Mutations in a nanobody designed against a UPF0033 domain-containing protein

Target, a UPF0033 domain-containing protein from a hydrothermal vent metagenome: MVKWLVEWFYKTVLRVHLSIEATLSRASLSLRESIVIIVDSKGFACPMPVIKLKKALTHHSDKGSVFLLSLTDEGGLKDIPAFCQQQQLEWVLLQKKPFIEFKVWRKDVL

Starting nanobody: QVQLQESGGGLVQAGGSLRLSCAASGNIFRITRMGWYRQAPGKERELVASITEGGSTTYADSVKGRFTISRDNAKNTVYLQMNSLKPEDTAVYYCAALVYYSDSSGYGYGYIRRYWGQGTQVTVSS

At the starting site, CDR3 runs along a target strand, with binder G110, I112 and R114 making backbone hydrogen bonds to target I38, V36 and S34. Binder L98, Y100 and I112 cover target helix residues I20 and L24, while framework Y37 and W116 meet target loop residue L31. In CDR1, R30 hydrogen-bonds to target H17 and R33 forms a salt bridge with target E21.

All structures and binding changes are computational predictions, unconfirmed by measurement. Numbering is sequential along each chain and follows no antibody scheme. Every mutation is in the binder, and each mutant is compared with the reference, the best design up to that point.

1. R30→N/I112→P is disfavored by the calculation. In the reference, I112 fits among target I20, L24 and I38 and pairs its backbone with target V36. Proline lacks an amide hydrogen and may disrupt that pairing, while asparagine has less reach than R30 toward target H17. The mutant has no reliable pose to check either inference.

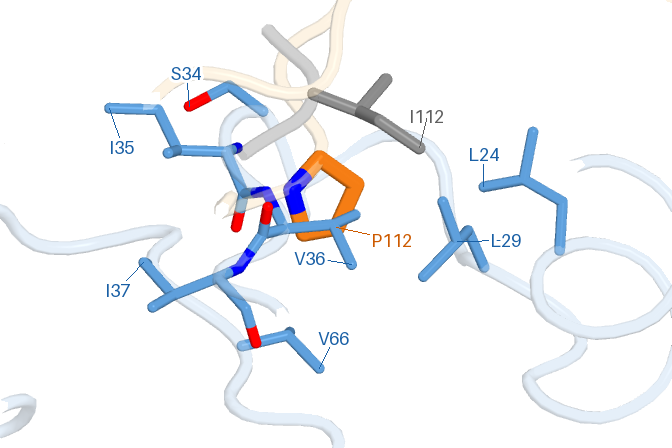
I112→P overlaid on the reference pose, with the old side chain gray, the new one orange and target residues, including L24, I35 and V36, blue. Dashes in these pictures mark polar contacts in a single prediction; a bond that most other predictions lack is treated as absent in the text.

2. R30→K/E53→S/I112→L is computed to be strongly unfavorable. Lysine keeps the charge beside target H17, which binder E53 only grazes, and leucine keeps position 112 hydrophobic. Leucine's different branching may suit the strand less well, but with no dependable model of the complex, so large an effect remains unexplained.

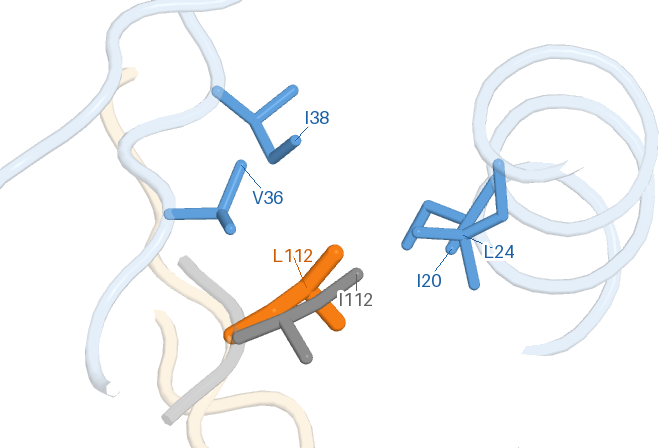
I112→L among target I20, L24, V36 and I38.

3. Y109→E/G110→K/I112→V is strongly favored by the calculation and becomes the reference. Where Y109 only brushes target I38, E109 lies against target A56 and H59 and hydrogen-bonds to target H59 and H60, suitable partners for a carboxylate. K110 keeps the backbone bond to target I38 and adds packing there, which its long aliphatic stem allows. The smaller V112 gives up target I20 and I38 but retains L24 and the bond to V36. Binder Y107 also gains contact with target H59. The wider interface plausibly explains the gain, although no mutation is isolated.

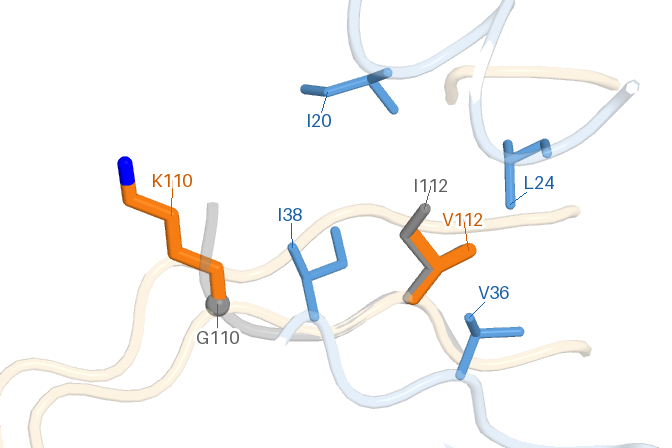
I112→V and G110→K with target I20, L24, V36 and I38.

4. For R30→Y/Y111→G, the predicted effect is large and negative. Reference Y111 covers target I35 and I37, and R30 rests against target H17. The mutant cannot be placed reliably. Glycine would uncover the two isoleucines and loosen the paired backbone, though the ring introduced at 30 may also contribute.

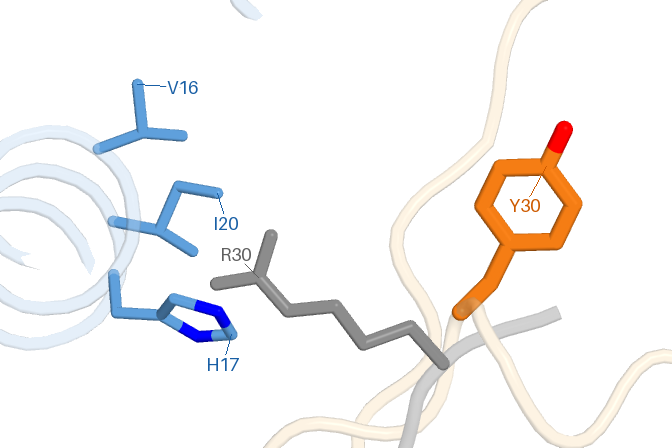
R30→Y overlaid on the reference pose near target V16, H17 and I20.

5. Y107→V/E109→P is strongly disfavored by the calculation, and its binding mode is uncertain. Both original residues contact target H59. Proline cannot reproduce the side-chain hydrogen bonds available to glutamate at target H59 and H60, and valine offers less surface than tyrosine, so this patch probably suffers.

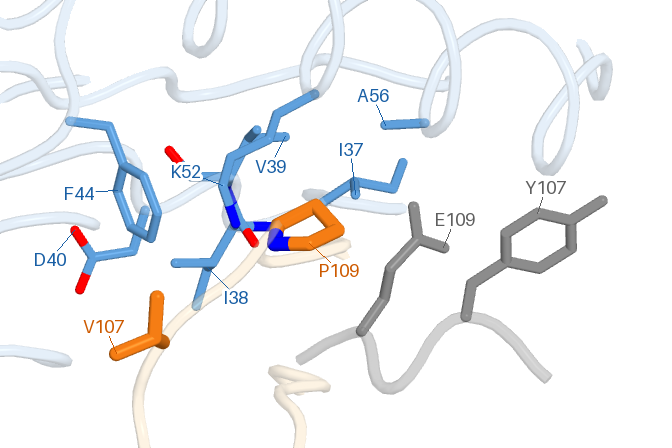
E109→P and Y107→V overlaid on the reference pose near target I37, I38 and A56.

6. R30→Y/E53→V/Y100→K is computed to be highly unfavorable. In the reference, R30 and E53 both contact target H17, the latter with a hydrogen bond, and Y100 lies on target I20. No credible pose emerges, but losing a polar partner for the histidine and placing a charge beside the isoleucine are both plausible costs.

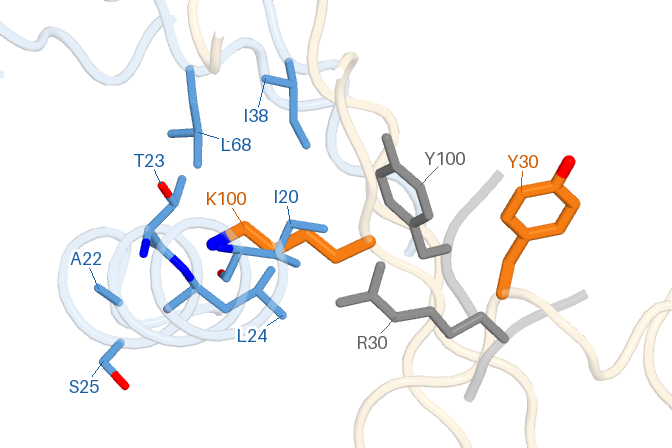
Y100→K and R30→Y overlaid on the reference pose near target I20, L24 and I38.

7. Y107→F/Y111→R has a strongly negative predicted effect and gives no trustworthy complex. Phenylalanine preserves the ring that meets target H59, whereas arginine brings charge to the position covering target I35 and I37. The latter looks more disruptive, consistent with mutant 4, although neither mutant changes Y111 alone.

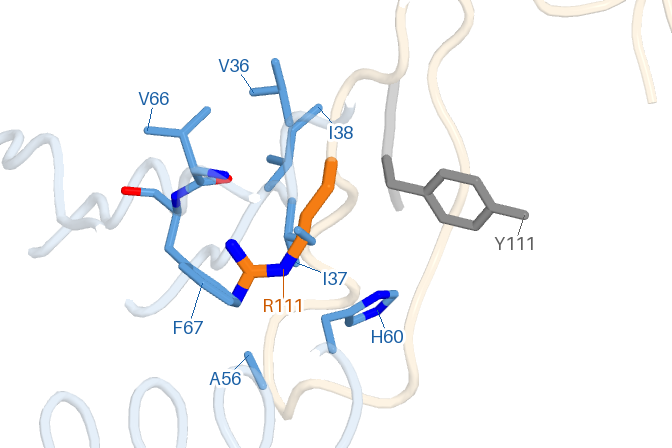
Y111→R overlaid on the reference pose near target V36, I37, I38 and H60.

8. R33→L/E53→Y/K110→Y is heavily disfavored by the calculation. Leucine cannot keep the salt bridge to target E21, and bulky rings replace the residues contacting target H17 and I38. Lost polar contacts or crowding could be responsible, but the pose is too uncertain to distinguish them.

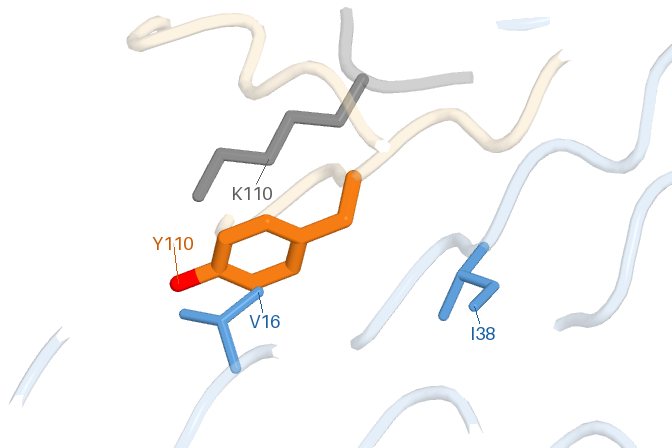
K110→Y beside target V16 and I38.

9. E109→L/K110→Y is computed to be very unfavorable, with no well-defined pose. A leucine side chain cannot hydrogen-bond to target H59 or H60, and tyrosine may fit against target I38 less readily than flexible lysine. K110→Y is shared with mutant 8, but other mutations accompany it both times.

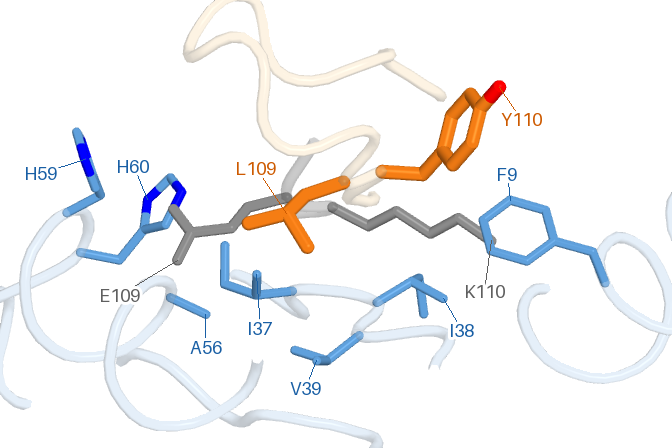
E109→L and K110→Y with target I38, A56, H59 and H60.

10. The predicted effect of E53→G/L98→R/Y100→N is strongly negative. Reference L98 lightly touches target L24, Y100 covers target I20, and E53 bonds to target H17. The mutant's placement is unresolved, but a charge and a short amide seem poor partners for this hydrophobic helix face, and glycine removes the side chain facing the histidine.

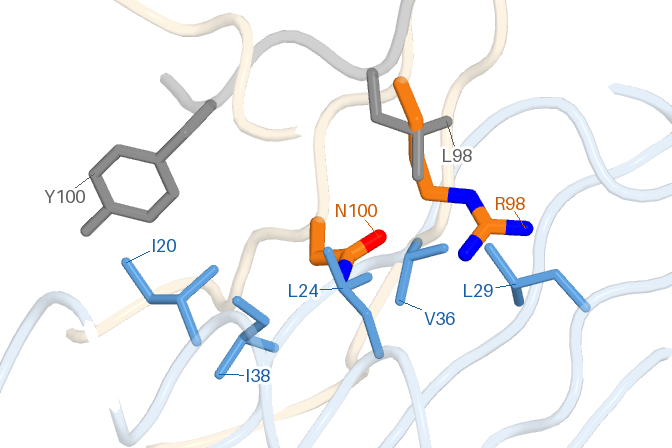
Y100→N and L98→R overlaid on the reference pose near target I20, L24 and I38.

11. R33→Q/T52→A is disfavored by the calculation. A52 still rests against target E21, as threonine does, but Q33 loses the salt bridge to that residue and finds no lasting contact. The missing ion pair, with nothing gained in exchange, is the likelier cause.

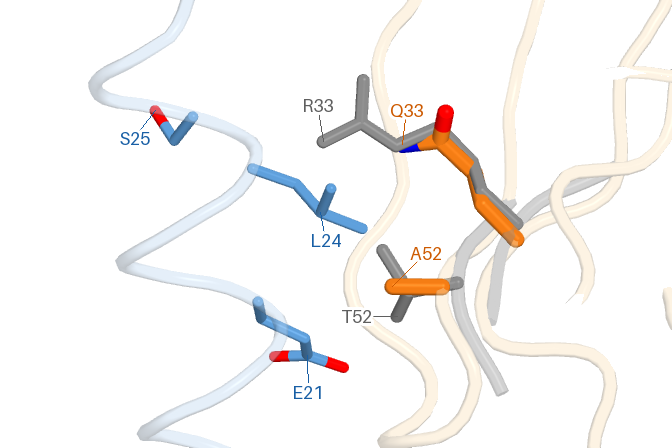
R33→Q and T52→A with target E21, L24 and S25.

12. R30→K/T32→L/E109→Y is computed to be unfavorable. K30 keeps contact with target H17, and position 32 remains peripheral. Y109 spreads over target I37, A56, H59 and H60 but makes neither histidine hydrogen bond. Elsewhere, binder E53 loses target H17 and binder R113 gains target I35. The added packing apparently fails to repay the lost hydrogen bonds.

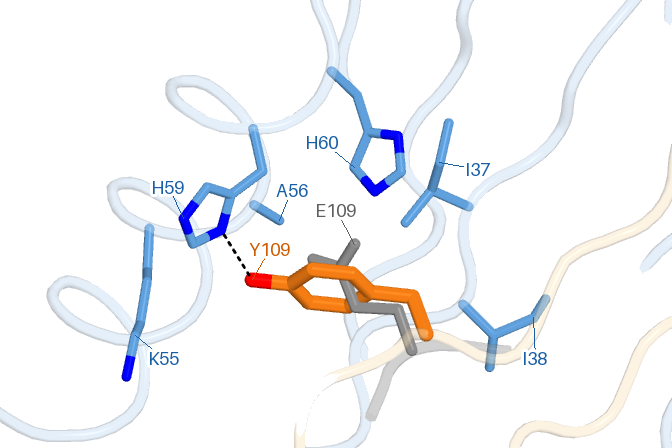
E109→Y with target I37, A56, H59 and H60.

13. R30→S/Y107→S/K110→G has a large negative predicted effect and no reliable pose. The mutations shorten or remove side chains lying against target H17, H59 and I38, respectively. Glycine at 110 supports the backbone bond in the starting design, so reduced packing is the more natural explanation.

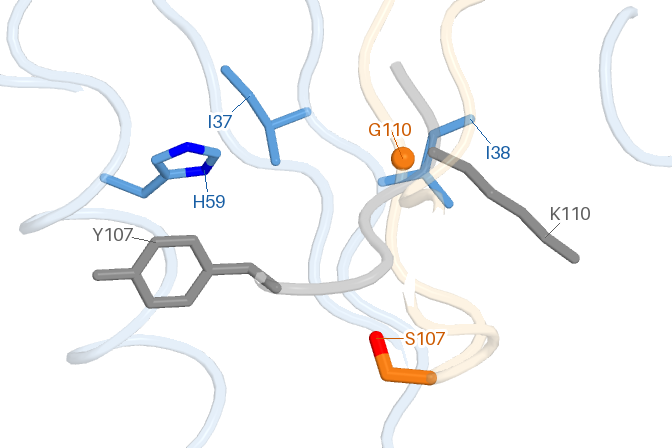
K110→G and Y107→S overlaid on the reference pose near target I37, I38 and H59.

14. F29→E/Y107→R is computed to be favorable, and both mutations pass into the reference. Position 29 has no persistent target contact before or after, and R107 lies against target H59 as tyrosine does. Elsewhere, binder T32 gains target I20, and binder E53 gains a backbone-mediated hydrogen bond to target E21, although their like charges come close. The R33 salt bridge to target E21 disappears. Contacts at the mutated positions do not explain the improvement.

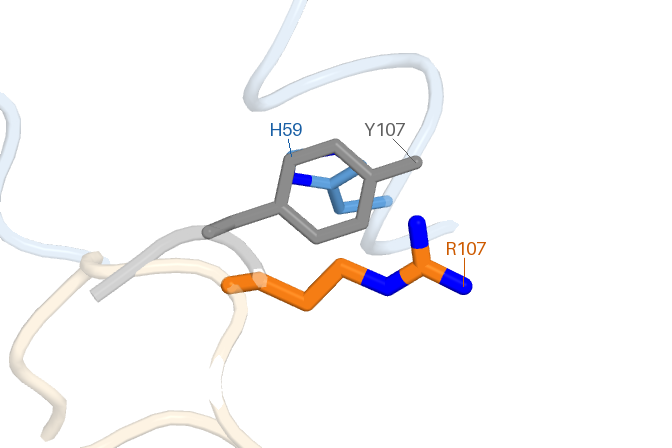
Y107→R beside target H59.

15. Y100→M/S104→G/R107→E is strongly disfavored by the calculation. In the new reference, Y100 spans target I20 and I38, S104 hydrogen-bonds to target H60, and R107 meets target H59. The mutant, which cannot be positioned with confidence, loses a ring and a hydroxyl and reverses a charge near binder E109. Any of these could matter.

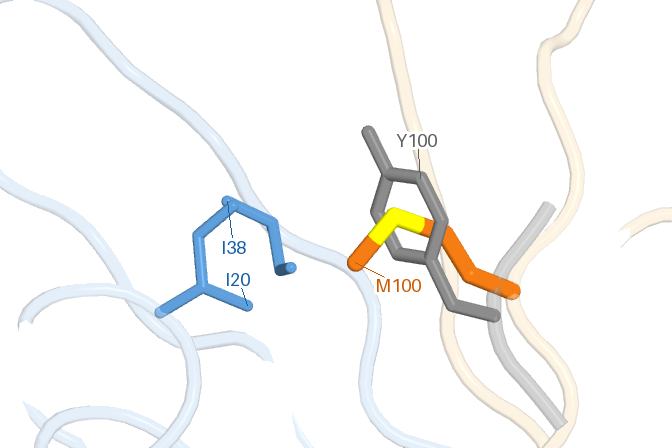
Y100→M with target I20 and I38.

16. For R33→D/R107→S, the predicted effect is strongly negative. Reference R33 only skims target E21, L24 and S25, and D33 has no stable contact. S107 scarcely reaches target H59. Binder E53 and G54 lose their backbone-mediated bonds to target E21, while binder R114 gains a bond to the backbone of target E33. Aspartate may repel target E21, compounding the reduced packing at 107.

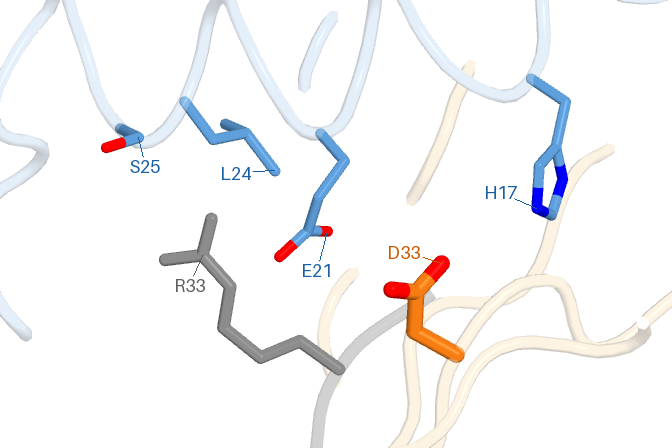
R33→D near target H17, E21, L24 and S25.

17. R33→A/R114→K is computed to be unfavorable, and the pose shifts. K114 keeps the backbone pairing with target S34 and forms a salt bridge with target E21, but loses arginine's hydrogen bonds to the backbone of target S30 and L31. A33 only grazes target H17, and binder T32, Y37 and E53 lose contacts with target I20, L31 and E21, respectively. The guanidinium of R114 may anchor the target loop in a way lysine cannot, though the change at 33 could share in the shift.

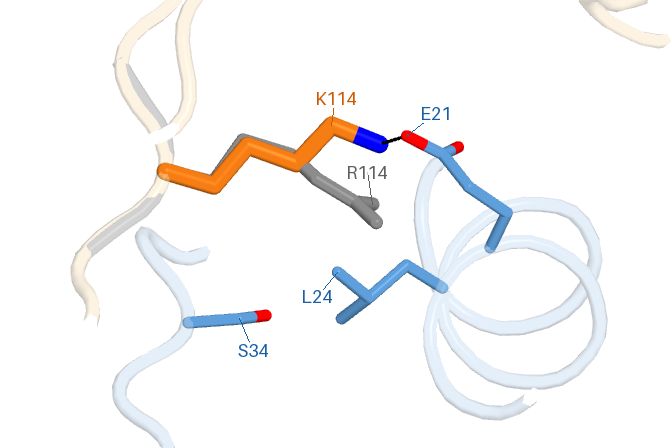
R114→K near target E21, L24 and S34, with the reference binder overlaid on the new pose.

18. T52→G/E53→L/L98→I is sharply disfavored by the calculation and yields no dependable pose. Leucine removes the like-charge pairing of binder E53 with target E21, but glycine removes the T52 side chain resting on that residue and may loosen CDR2. The contribution of position 98, in marginal contact with target L24, is unclear.

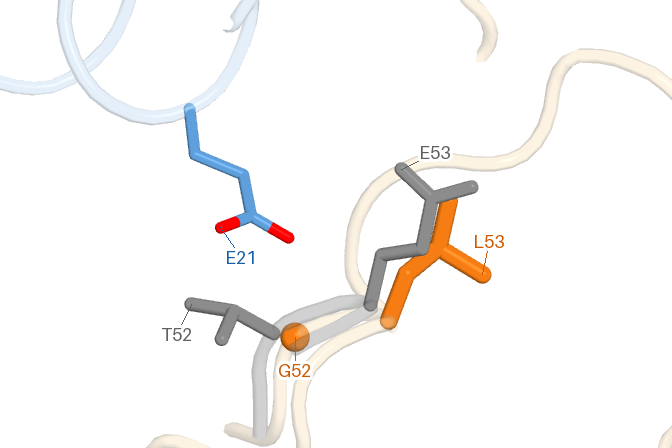
E53→L and T52→G overlaid on the reference pose beside target E21.

The best design is mutant 14, which carries F29→E/Y107→R/Y109→E/G110→K/I112→V. It is strongly favored over the start by the calculation, and its interface is predicted with confidence.

Final nanobody: QVQLQESGGGLVQAGGSLRLSCAASGNIERITRMGWYRQAPGKERELVASITEGGSTTYADSVKGRFTISRDNAKNTVYLQMNSLKPEDTAVYYCAALVYYSDSSGRGEKYVRRYWGQGTQVTVSS

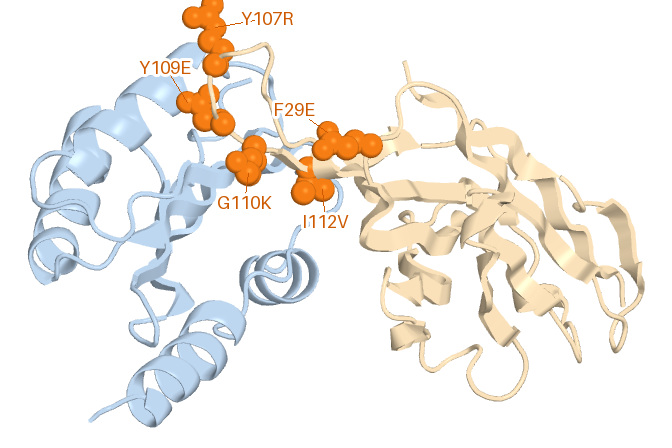
The whole final complex, with the target pale blue, the binder pale orange and side chains that differ from the start as orange spheres.

The predictions favor a binder whose CDR3 pairs with the target strand through the backbone at 110, 112 and 114 and covers the neighboring hydrophobic surface. The preferred combination places K110 on target I38, aromatic Y111 on target I35 and I37, compact V112 on target L24, and Y100 across target I20 and I38. Framework Y37, R45 and W116 surround target L31.

Around this core, the predictions favor polar partners: glutamate at 109 and serine at 104 for target H59 and H60, a large side chain such as arginine at 107, arginine at 114 for the target loop backbone, and CDR2 residues 52 to 54 against target E21. Every mutant replacing binder R33 is disfavored, although its salt bridge is absent from the final model. The calculations argue against proline at 109 or 112, tyrosine at 110, glycine at 111, new charges at 98, 100 or 111, and trading hydrogen bonds for bulk at 109. Because every mutant combines mutations, these preferences for individual positions remain inferences.